The target was a DUF2023 family protein from Deferribacterales.

Target sequence: MQVFSHHLYEYKKGLRSLILHTAKAELKPLFEKKLARNEISYFIQDIDDTRLNIFFGDEICVNVVRQFGVSLDKLTDEQDFILGVMLGYDRILQCKRYLSRKTAAKKCGRIAV

Starting minibinder sequence: MTQEELLEKYVERIKKILKENNGKMSDENLYELLYEMRQELGIHYYAKAQGILMDILEEAEKQ

Folding the sequences together gives this model.
Amino acid sequence: MQVFSHHLYEYKKGLRSLILHTAKAELKPLFEKKLARNEISYFIQDIDDTRLNIFFGDEICVNVVRQFGVSLDKLTDEQDFILGVMLGYDRILQCKRYLSRKTAAKKCGRIAV
Amino acid sequence: MTQEELLEKYVERIKKILKENNGKMSDENLYELLYEMRQELGIHYYAKAQGILMDILEEAEKQ
């Protein structure tokens, strides 16, 4: 709960518009209740039987994540970039990360020519 | 450093913080840890690091 309280504080203070919080799957109803009581939009992705990822924050940002429809390990390079920017990561670092991933994907043949 | 090597670095840092602070994480240490992890880890590995952090904190509380 300490980490969730920190994330909720960051969002409520306007420090970030979208939060990624990783939690135990058994606590899903608790987090849904807390976010609903605060009138905060959210989208939950199950990872496995024990863990899930909660995206919460601005409804527009949450809807973008919902549209991706894939787990974090299966994001395209473009989706990874968009999400990193929305999560409030350093924009220059995200740009560098995106360009690096595109170069690596081309060399490994991950993206067909 | 690879993302996996960075994850291991942060796991060791979490354990060191708790060892040096009687199994507790101050709000200041938590803020700095999460901020630094967001600078170095990709999103997938940041989520993994949060899960490990949660597990370590819960184990420390049992004691």

All structures and effects on binding were computed, not measured, and may be mistaken.

In round 1, H44→E in binder helix 3 ranked better and gave the new working design. Glutamate lay against target L72 and D73 as histidine had, while binder L41 gained a backbone hydrogen bond to target Y89. The local contacts did not explain the improvement, since E44 brought a negative charge close to D73.

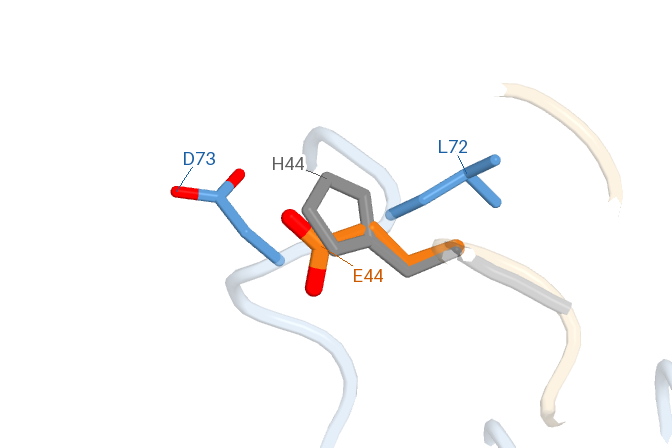
H44→E beside target L72 and D73, with the old side chain in gray, the new one in orange and target residues in blue. Here and below, any dashes link polar atoms that lie close in one sampled model; the text counts only contacts that most of the models share.

Round 2 tested Q50→I in helix 3, and predicted affinity decreased sharply. Glutamine had hydrogen-bonded to the backbone of target L20 and T22, whereas isoleucine only packed against target V3, H7 and T22. Nonpolar contact probably could not compensate for leaving those backbone groups without their partner.

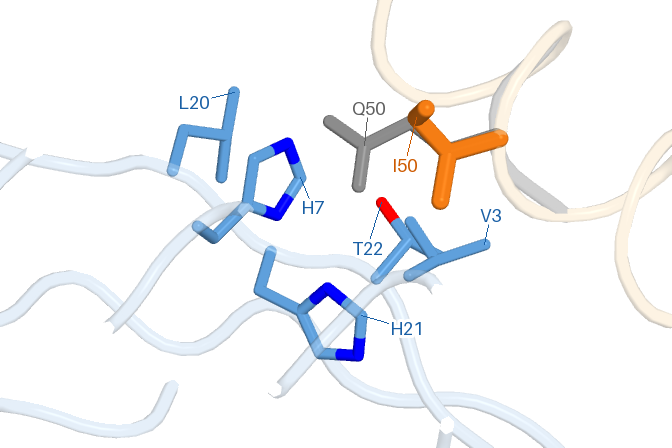
Q50→I with target V3, H7, L20, H21 and T22.

In round 3, E58→R, late in helix 3, ranked far worse. Glutamate had rested against target K24 and formed a salt bridge with it. Arginine placed a positive charge by that lysine, probably turning attraction into repulsion.

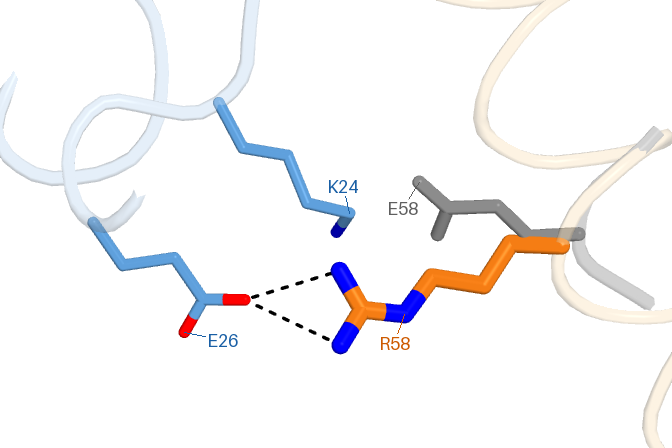
E58→R with target K24 and E26.

The round 4 replacement, Q3→G in binder helix 1, was computed to be strongly unfavorable. Neither residue made lasting contact with the target, so direct interactions offered no explanation. Glycine tends to destabilize helices and may have weakened the binder's own fold.

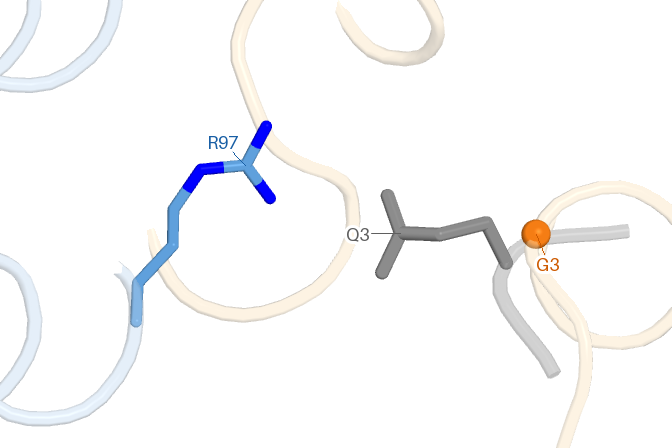
Q3→G shown with target R97.

With A47→S in helix 3, in round 5, predicted affinity increased, and serine joined the working design. It preserved alanine's backbone hydrogen bond to target T22 and added hydrogen bonds to target T22 and N53. A small hydroxyl group apparently suited this polar site well enough to outweigh the lost contact between binder L34 and target H6.

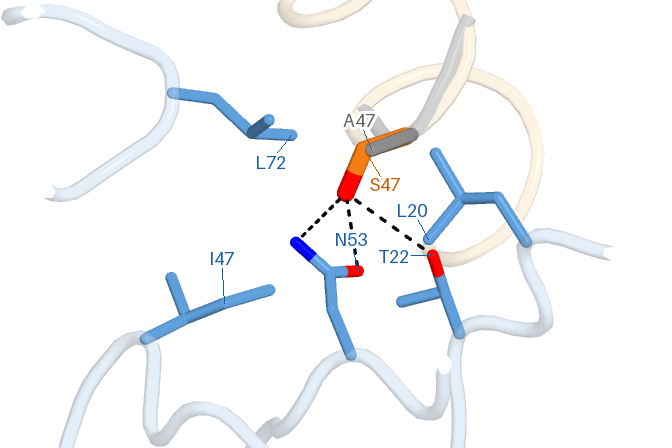
A47→S with target L20, T22, I47, N53 and L72.

Round 6 combined G42→S + I43→P + M54→S and ranked worse. In the loop before helix 3, S42 lay against target R97, which glycine had only grazed. Within the helix, P43 kept isoleucine's contacts with target L83, L87 and Y89 but not L72, and S54 gave up methionine's packing against target A23 and K24. The decline could not be assigned to any one replacement.

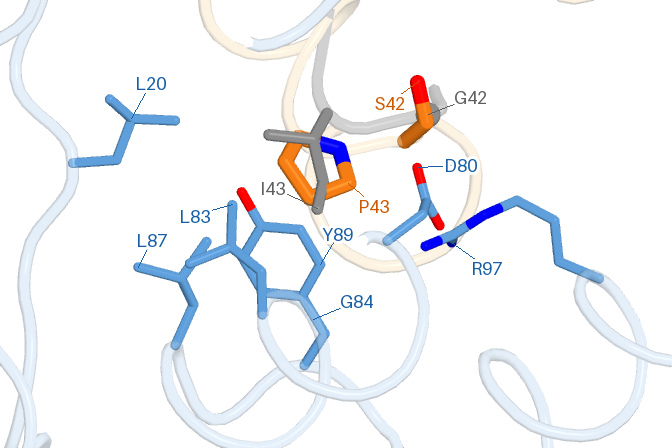
G42→S + I43→P with target residues including L83, L87, Y89 and R97.

In round 7, Y46→H + Q50→L + I52→M, all in helix 3, were together expected to reduce affinity greatly. Binder positions 46 and 52 had little contact with the target before or after. Leucine still touched target T22 but lacked glutamine's hydrogen bonds to the backbone of L20 and T22. That loss echoed round 2 and was a plausible cause, although it was not isolated here.

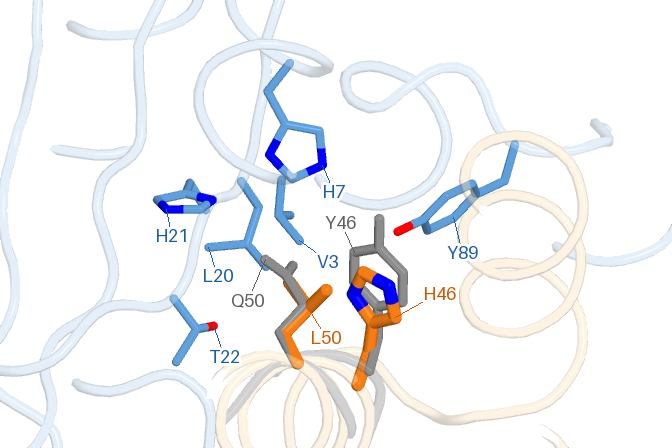
Y46→H + Q50→L with target residues including H7, L20, T22 and Y89.

Round 8 introduced E44→G, for which predicted affinity was lower. Glutamate's packing against target L72 and D73 dwindled to a marginal contact with L72. A side chain here seemed useful even beside a like charge, either for covering the target surface or for supporting helix 3.

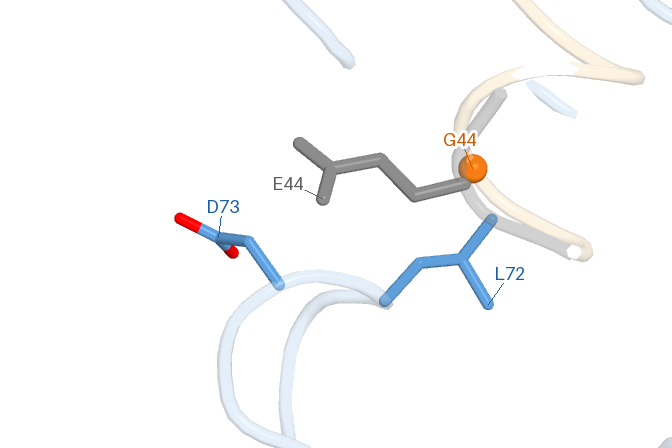
E44→G with target L72 and D73.

In round 9, K24→R + I43→P + M54→S ranked better, and all three entered the working design. Binder position 24, in a loop, made no persistent target contact as lysine or arginine. P43 retained the whole hydrophobic patch of target L72, L83, L87 and Y89, while S54 exchanged packing against target A23 and K24 for glancing contact with V3 and T22.

Elsewhere, binder R38 gained a salt bridge to target E10, Y46 a hydrogen bond to target H7, and L34 contact with target H6, although Q50 lost its bond to target L20. Round 6 had shared two of these replacements, so the contrast suggested a cost from G42→S, a benefit from K24→R, or both.

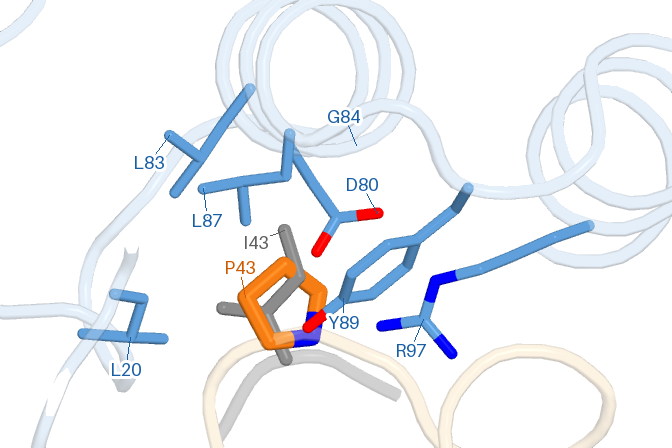
I43→P with target residues including L20, L83, L87 and Y89.

R38→A in helix 2, tested in round 10, was computed to be unfavorable. Alanine removed the salt bridge to target E10 and the packing against target R16 and Y89. Arginine's reach and charge apparently outweighed any repulsion from the nearby R16.

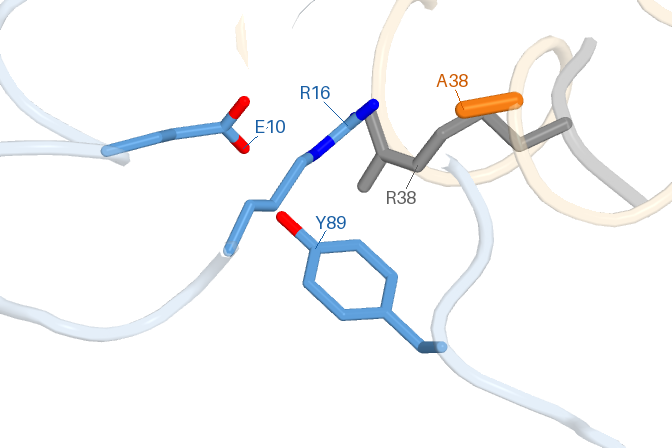
R38→A with target E10, R16 and Y89.

Round 11 made the reversion P43→I, and predicted affinity decreased. Both residues contacted target L72, L83, L87 and Y89, but isoleucine shifted other interactions: binder Q50 regained its bond to target L20, while R38 lost its salt bridge and L34 its contact with target H6. This isolated a benefit of proline in the working design, perhaps because its rigid ring set the geometry at the start of helix 3.

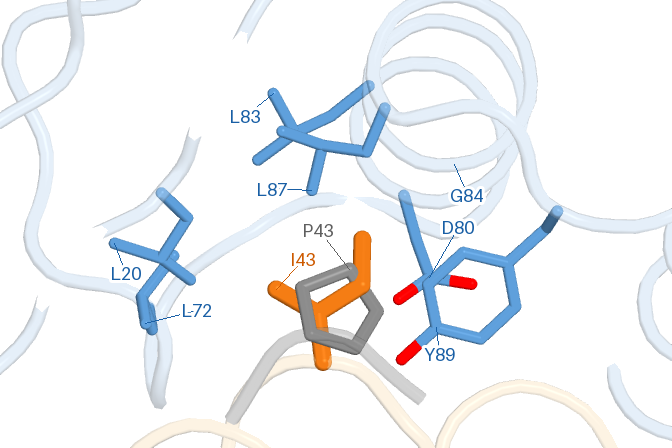
P43→I with target residues including L72, L83, L87 and Y89.

In round 12, R38→Y + S47→N + Q50→Y ranked far worse. The original residues had supplied the salt bridge to target E10 and hydrogen bonds to target T22 and N53. The variant could not be placed reliably on the target, leaving its contacts and each replacement's share of the loss unknown.

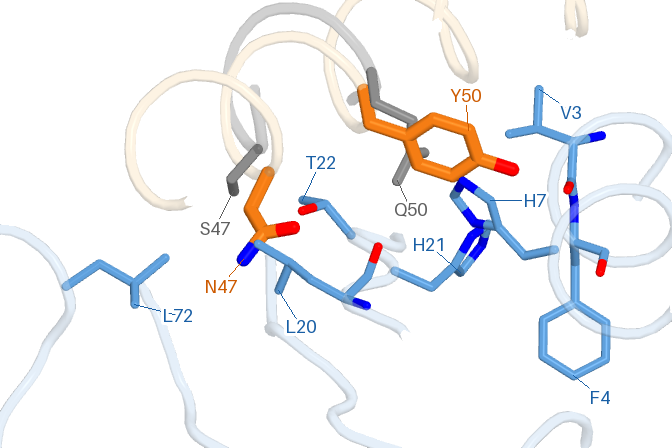
S47→N + Q50→Y, overlaid on the earlier design's pose, with target residues including V3, H7, L20 and T22.

Y31→K in helix 2, in round 13, left predicted affinity essentially unchanged, and tyrosine was kept. Lysine lay against target H6 as tyrosine had, suggesting that its long aliphatic stem could stand in for the aromatic ring.

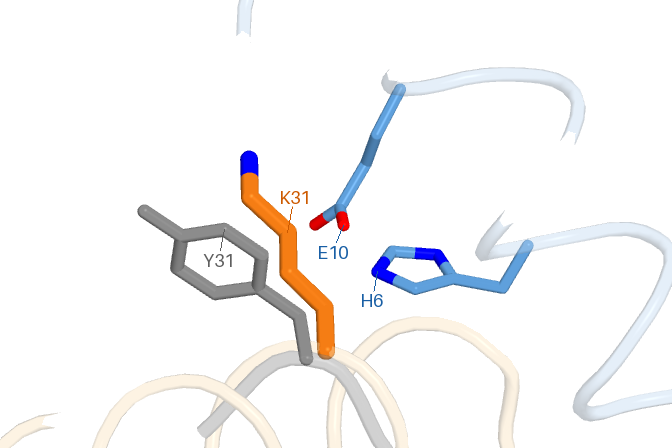
Y31→K with target H6 and E10.

Round 14 applied L30→I + R38→K + Q39→M to helix 2, and predicted affinity was much lower. Previously, L30 had contacted target Q2, V3 and H6, R38 had paired with target E10, and Q39 had touched target L93. No dependable binding geometry emerged, so the cause remained unclear. Conserving hydrophobicity at position 30 and charge at 38 was not enough in this combination.

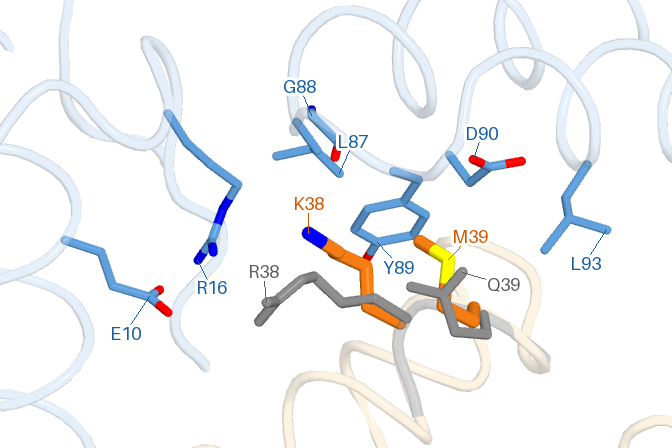
R38→K + Q39→M, overlaid on the earlier design's pose, with target residues including E10, R16, Y89 and L93.

In round 15, Q50→Y alone was expected to reduce affinity greatly. Glutamine had fitted against target V3, H7 and T22 while bonding to the T22 backbone. The variant's placement was uncertain, but the bulky ring may have been unable to reproduce that fit. This replacement could have sufficed for the decline in round 12, though its partners there were not thereby shown to be harmless.

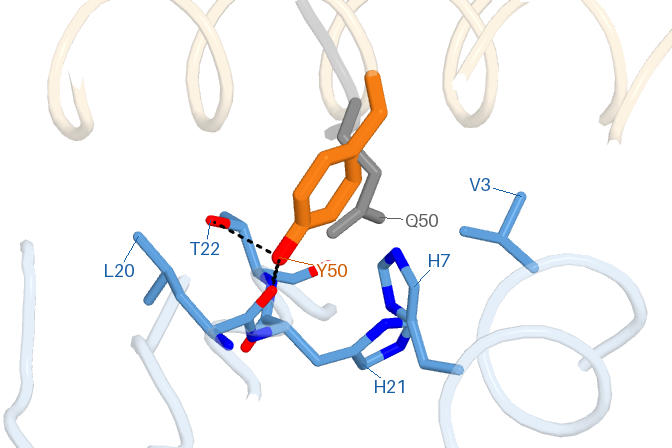
Q50→Y with target V3, H7, L20, H21 and T22.

Round 16 tested G42→D in the loop before helix 3, which ranked far worse. Aspartate gained packing and a salt bridge with target R97, but binder Q39 lost contact with target L93, and E44 with target L72. Together with round 6, this suggested that the turn relied on glycine's conformational freedom more than it profited from reaching R97.

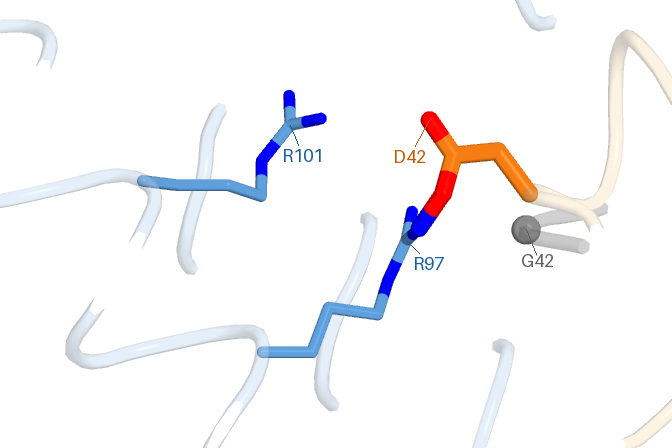
G42→D with target R97 and R101.

The best design was that of round 9, which carried K24→R + I43→P + H44→E + A47→S + M54→S. It ranked far better than the starting design, and its interface was predicted with confidence.

Final sequence: MTQEELLEKYVERIKKILKENNGRMSDENLYELLYEMRQELGPEYYSKAQGILSDILEEAEKQ

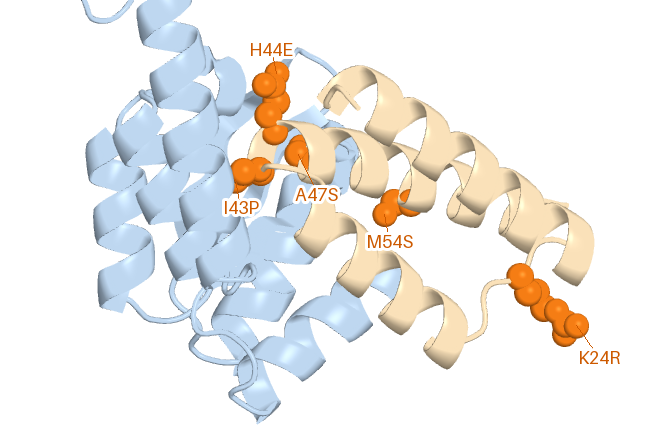
The final complex, with the target in pale blue, the binder in pale orange and side chains that differ from the start as orange spheres.

Overall, the predictions favored a binder with polar side chains around target T22: a small hydroxyl at position 47, also reaching target N53, and glutamine at 50, bonding to the target backbone. They favored glycine at 42, proline at 43 against the hydrophobic patch of target L72, L83, L87 and Y89, and glutamate at 44. Arginine at 38 and glutamate at 58 complemented target E10 and K24, while position 31 accepted tyrosine or lysine. The modelled interface also included binder leucines 30, 34 and 53 around target V3 and H6, and binder D55 paired with target R51, none of them tested individually. The predictions disfavored aliphatic or aromatic residues at 50, a positive charge at 58, truncation at 38 or 44, glycine at 3, and aspartate at 42 despite its added salt bridge.